User: The target is an NfeD family protein from Enterobacteriaceae.

Target sequence: VSRFKGKEFTLSDDIVNGKGQLLIGDTFWPVETLHNENYPAGTRVIVTDMQGITLKVMTIEDKNENKE

Starting antibody Fv, numbered sequentially along the heavy (H:) and light (L:) chains: VH: QVQLQQPGAEVVKPGASVRLSCKASGYTFTDHSYNWVKQRPGQGLEWIGNILPGFDIVNHNEKFKSKATLTADTSSSTAYMQLSSLTSDDSAVYYCARASAAERGFAYWGQGTTLTVSS VL: DVQMTQSPASLSVSVGETVTITCRASENINKLLAWYQQKQGKSPQLLVYAASNLVAGVPSRFSGSGSGTQYSLKINSLQSEDFGSYYCQHFYIPLHTFGSGTKLEIK

Model: All structures and binding changes here are computational predictions, not measurements.

User: Does the design with H:D31Y and L:Y92H show enhanced affinity over the starting one?

Model: No, predicted affinity is greatly diminished. Originally, H:Asp31 only grazes the target's Gly25 and Asp26, while L:Tyr92 rests against its Gln21 and hydrogen-bonds to it through the backbone. The variant cannot be placed reliably, so neither replacement can be singled out. The starting sequence remains the working design.

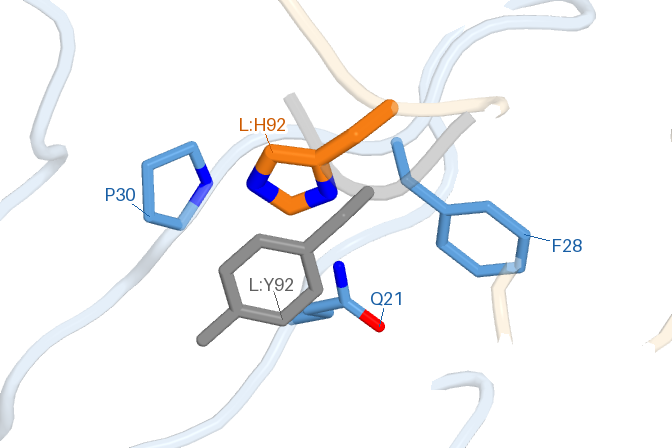
L:Y92H, overlaid on the earlier pose near Gln21, Phe28 and Pro30, with the old side chain gray, the new one orange and target residues blue. Dashes in these pictures mark polar contacts in a single prediction; the discussion ignores those that don't recur across predictions.

User: Would H:I57V tighten or loosen the grip on the target?

Model: Tighten it, according to the prediction. In CDR-H2, H:Val57 touches the target's Phe4 and Trp29 just as isoleucine does, and H:Ser33 gains a hydrogen bond to the target's Thr27. The smaller branched side chain may let the heavy chain settle closer. This becomes the working design.

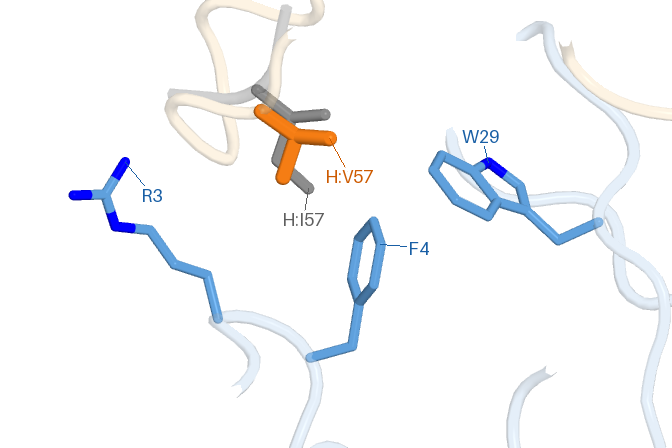
H:I57V beside the target's Arg3, Phe4 and Trp29.

User: Does the design with H:L52M and L:F91Y outperform the working design at binding?

Model: Yes, it is predicted to outperform it. H:Leu52 reaches only the target's Trp29, whereas the longer, flexible methionine also reaches Ile24 and Thr27. L:Phe91 skims the target's Gln21 and Phe28, while tyrosine sits firmly against Phe28. H:Arg104 also picks up the target's Leu23, though H:His32 slips off Asp26. Fuller packing in either chain could explain the gain, and both replacements are kept.

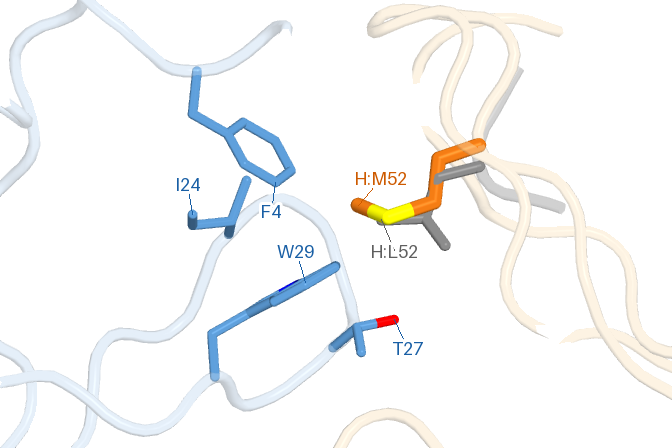
H:L52M among the target's Phe4, Ile24, Thr27 and Trp29.

User: Do H:F55R and L:Y91M together enhance binding?

Model: No, they sharply reduce predicted binding, and no dependable bound structure emerges. In the working design, H:Phe55 lies against the target's Phe4 and Ile24, and L:Tyr91 against its Phe28. Putting a charge on a hydrophobic patch or giving up an aromatic contact could each be costly. Neither replacement is kept.

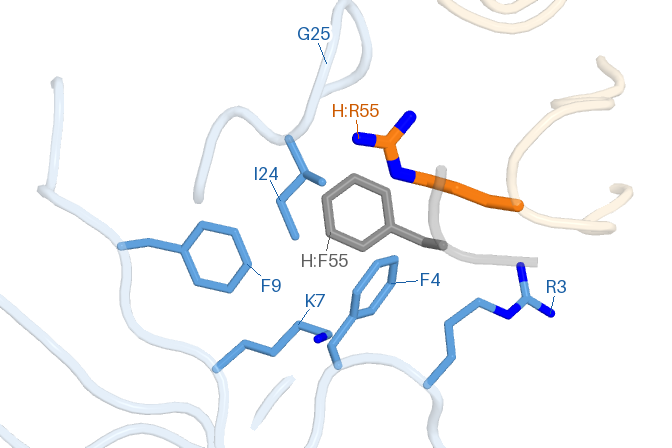
H:F55R with the target's Arg3, Phe4, Lys7, Phe9, Ile24 and Gly25.

User: Is binding diminished with H:M52I and L:L32M?

Model: Yes, predicted binding is diminished. H:Ile52 keeps the target's Trp29 but loses Ile24 and Thr27, while L:Met32 adds Gln21 to leucine's contact with Phe28. H:Ser33 trades its hydrogen bonds with the target's Asp26 for bonds to the Gly25 backbone, and H:His32 regains Asp26. The shorter reach at H:52 or the shifted bonds may be responsible, though the replacements are not separated. The working design stands.

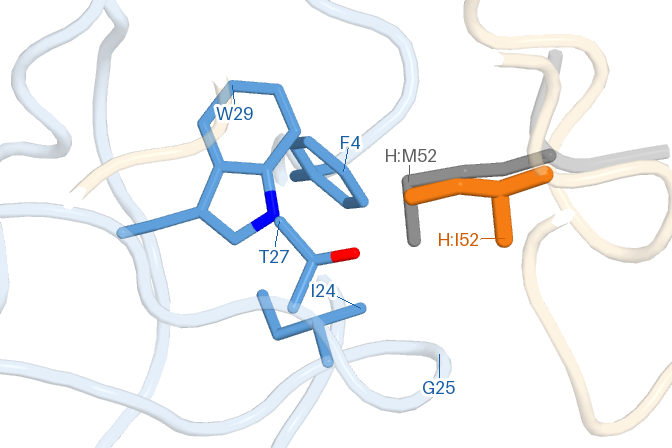
H:M52I near the target's Phe4, Ile24, Gly25, Thr27 and Trp29.

User: Do H:D56G and L:Y92D tend to improve or spoil binding?

Model: They are predicted to spoil it badly, leaving the binder's position uncertain. Glycine cannot make H:Asp56's salt bridge with the target's Arg3, and aspartate lacks the ring that L:Tyr92 lays against Gln21. Either loss might matter, and both replacements are dropped.

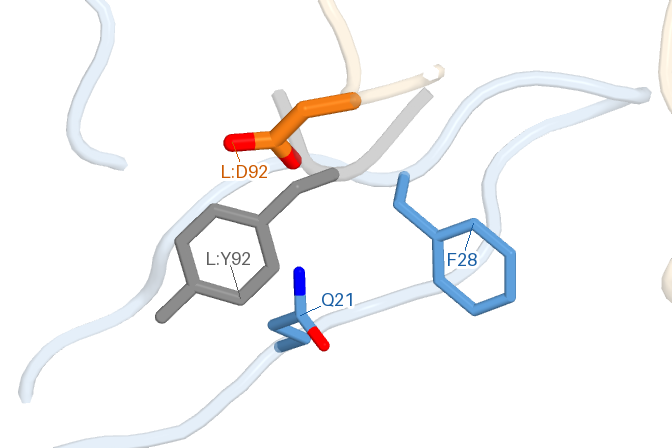
L:Y92D, overlaid on the earlier pose beside the target's Gln21 and Phe28.

User: Does the design with H:A99K and L:I93N show enhanced affinity over the working design?

Model: Yes, predicted affinity is greatly enhanced. In CDR-H3, H:Ala99 simply touches the target's Asp26; lysine keeps that contact and adds a hydrogen bond to its backbone. In CDR-L3, L:Asn93 meets the target's Pro30 and Ile53 as isoleucine does. The new bond, with a positive charge near an acidic residue, is a plausible reason, but asparagine may contribute too. Both join the working design.

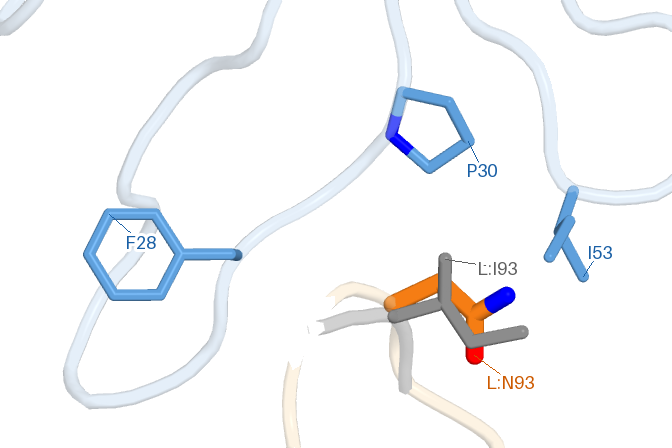
L:I93N beside the target's Phe28, Pro30 and Ile53.

User: Would H:H32Y tighten or loosen the grip?

Model: Neither, likely: predicted binding is about the same. Histidine and tyrosine both only brush the target's Asp26, so the larger ring seems to find nothing more to hold. H:His32 stays.

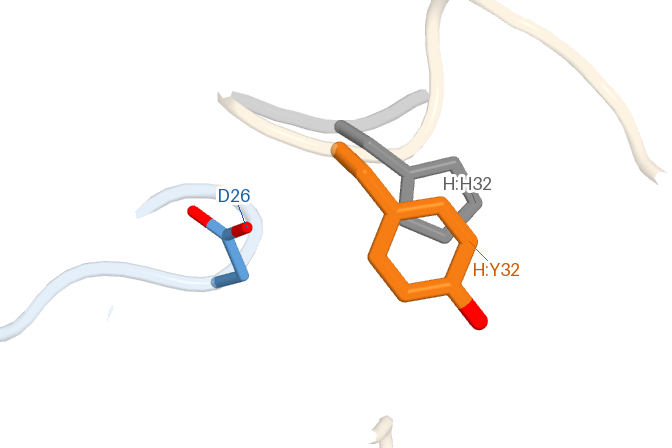
H:H32Y next to the target's Asp26.

User: Does L:Y92F outperform the working design?

Model: No, they are predicted to perform alike. Phenylalanine preserves both the ring contact with the target's Gln21 and the hydrogen bond, which uses the binder's backbone. The tyrosine hydroxyl therefore looks dispensable, but with no gain, L:Tyr92 stays.

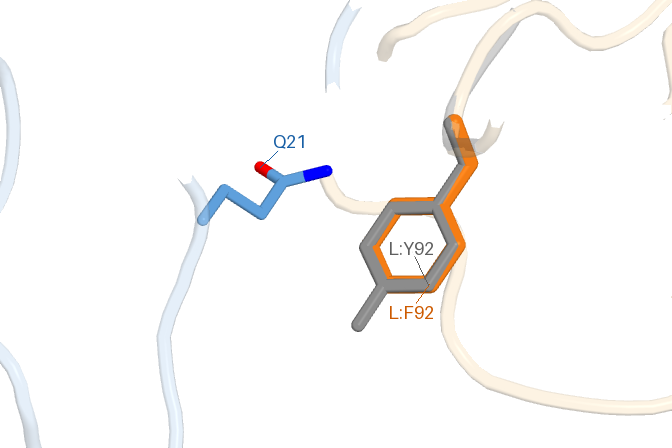
L:Y92F next to the target's Gln21.

User: Does combining H:A107G with L:Y92F enhance binding?

Model: No, predicted binding is essentially unaltered. Neither alanine nor glycine at H:107 makes lasting contact with the target, and L:Phe92 again holds the target's Gln21 as tyrosine does. Since L:Y92F alone is neutral, the glycine appears neutral too. Neither is adopted.

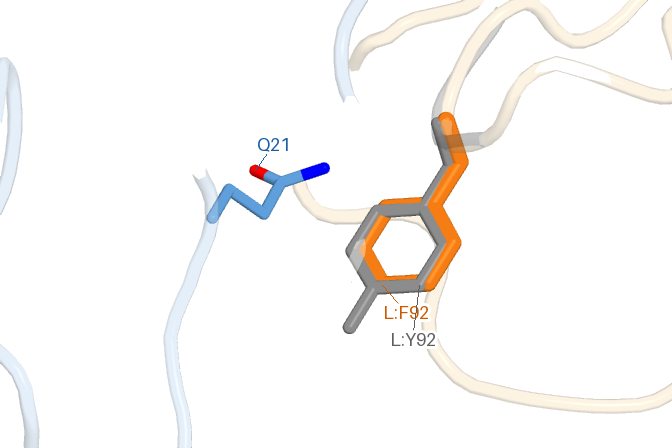
L:Y92F, from the paired design, beside the target's Gln21.

User: Is binding diminished with H:F55H and L:P94T?

Model: Yes, predicted binding is greatly diminished. The smaller, more polar H:His55 keeps the target's Phe4 but loses Ile24. L:Thr94 retains proline's contacts with the target's Thr27 and Trp29 and adds a backbone-to-backbone hydrogen bond with Phe28, while H:Asn59 loses Trp29. Thinner hydrophobic contact, or a looser loop without proline, may outweigh the new bond. The working design stands.

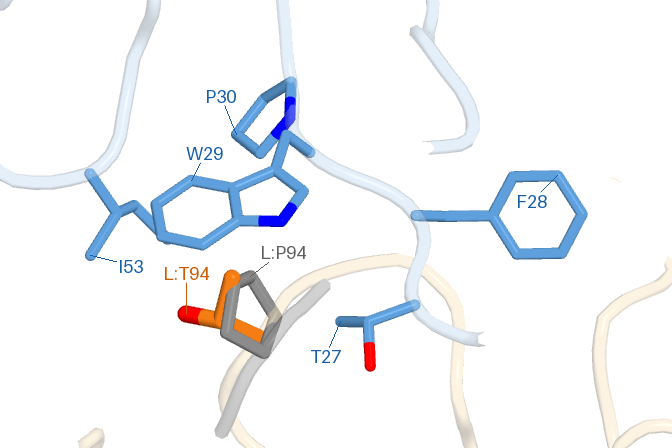
L:P94T with the target's Thr27, Phe28, Trp29, Pro30 and Ile53.

User: Do H:N59M and H:R104Y improve or spoil binding?

Model: They seem to do neither in the prediction. H:Met59 touches the target's Trp29 as asparagine does, and H:Tyr104 adds Asp26 to arginine's contacts with Leu23 and Phe28. However, H:Met52 loses Trp29, so gains and losses may cancel. Neither replacement is kept.

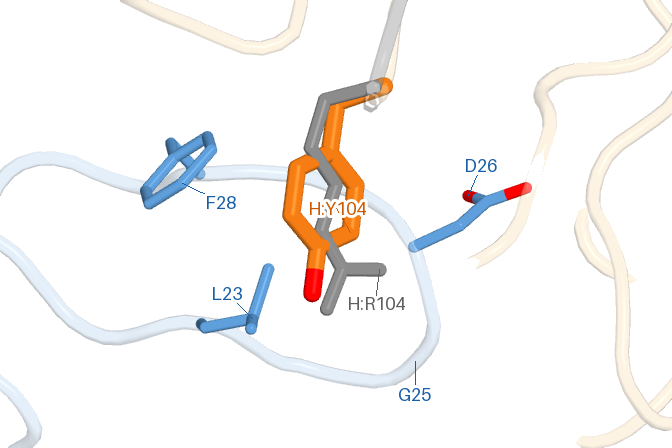
H:R104Y near the target's Leu23, Gly25, Asp26 and Phe28.

User: Does the design with H:F55Y and L:Y92D show enhanced affinity?

Model: No, predicted affinity is greatly diminished. H:Tyr55 keeps phenylalanine's contacts with the target's Phe4 and Ile24, but L:Asp92 lets go of Gln21 and only skims Asp26 and Phe28. H:Arg104 loses the target's Leu23, L:Leu32 loses Phe28, and Ile53 passes from L:Asn93 to L:Pro94. The disruption suggests that aspartate is a poor substitute for the ring at L:92, although it is never tried alone. Both replacements are dropped.

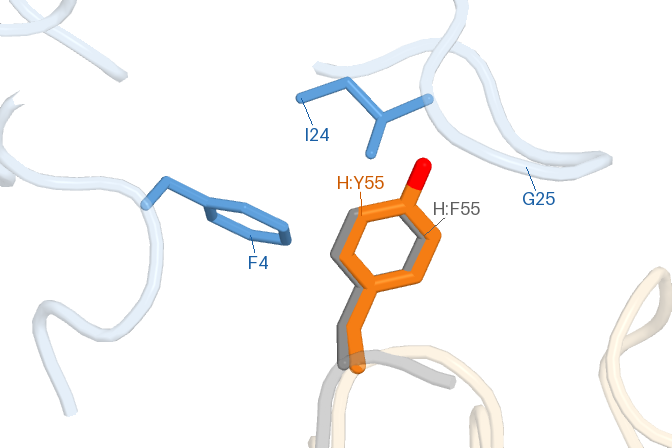
H:F55Y beside the target's Phe4, Ile24 and Gly25.

User: Would H:R104K tighten or loosen the grip?

Model: Neither, likely, as the predicted grip is comparable. Lysine gives up arginine's contacts with the target's Leu23 and Phe28, and H:Lys99 no longer nestles against Asp26. Meanwhile, H:Ala102 picks up Asp26 and Phe28, so CDR-H3 may compensate by rearranging. H:Arg104 stays.

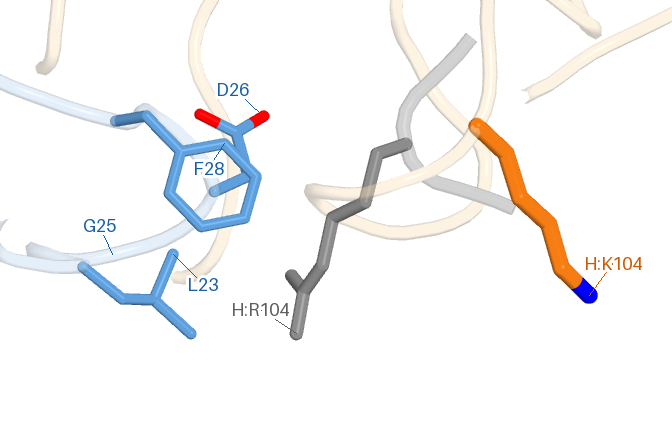
H:R104K near the target's Leu23, Gly25, Asp26 and Phe28.

User: Does the design with H:S33I and L:L95V outperform the working design?

Model: No, it is predicted to underperform by a wide margin, with no trustworthy binding arrangement. H:Ser33 hydrogen-bonds to the target's Asp26 through both backbone and side chain, and bulky isoleucine has no hydroxyl to offer. Valine also shortens L:Leu95, which touches the target's Ile53. Either could be responsible, and neither is kept.

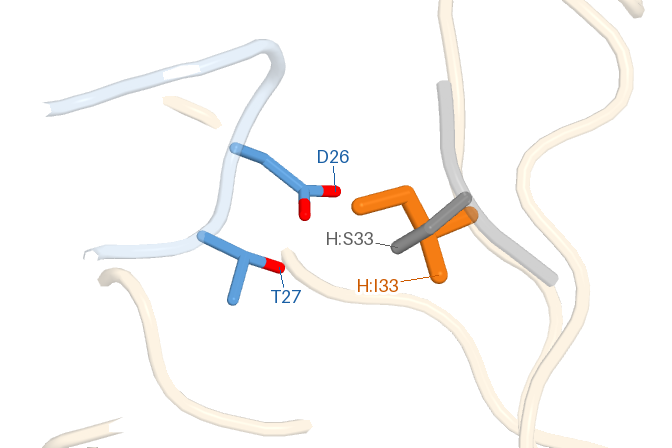
H:S33I beside the target's Asp26 and Thr27.

User: Which design is best overall?

Model: The one carrying H:L52M, H:I57V, H:A99K, L:F91Y and L:I93N. It is predicted to bind far better than the starting design, with a confidently modelled interface.

Final sequence: VH: QVQLQQPGAEVVKPGASVRLSCKASGYTFTDHSYNWVKQRPGQGLEWIGNIMPGFDVVNHNEKFKSKATLTADTSSSTAYMQLSSLTSDDSAVYYCARKSAAERGFAYWGQGTTLTVSS VL: DVQMTQSPASLSVSVGETVTITCRASENINKLLAWYQQKQGKSPQLLVYAASNLVAGVPSRFSGSGSGTQYSLKINSLQSEDFGSYYCQHYYNPLHTFGSGTKLEIK

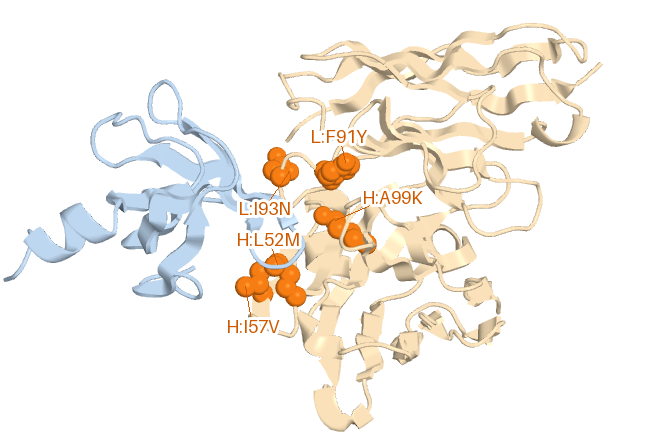
The whole final complex, with the target pale blue, the binder pale orange and side chains that differ from the start as orange spheres.

User: What does this target want from a binder?

Model: The predictions favor polar partners for the target's Asp26, namely a small hydroxyl at H:33 and lysine at H:99. Its Phe4, Ile24 and Trp29 are best covered by hydrophobic side chains: flexible methionine at H:52, phenylalanine at H:55 and compact valine at H:57.

In the light chain, they favor tyrosine at L:91 and leucine at L:32 against the target's Phe28, and tyrosine or phenylalanine at L:92 against Gln21. L:Asn93, L:Pro94 and L:Leu95 complete the contact across Thr27, Trp29, Pro30 and Ile53. Positions H:32, H:59, H:104 and H:107 tolerate the replacements tried.

The predictions argue against charged or more polar residues at H:55, aspartate or histidine at L:92, and giving up H:Ser33, H:Asp56 or L:Pro94. Each of those warnings comes from paired replacements, so the cost at any single position remains an inference.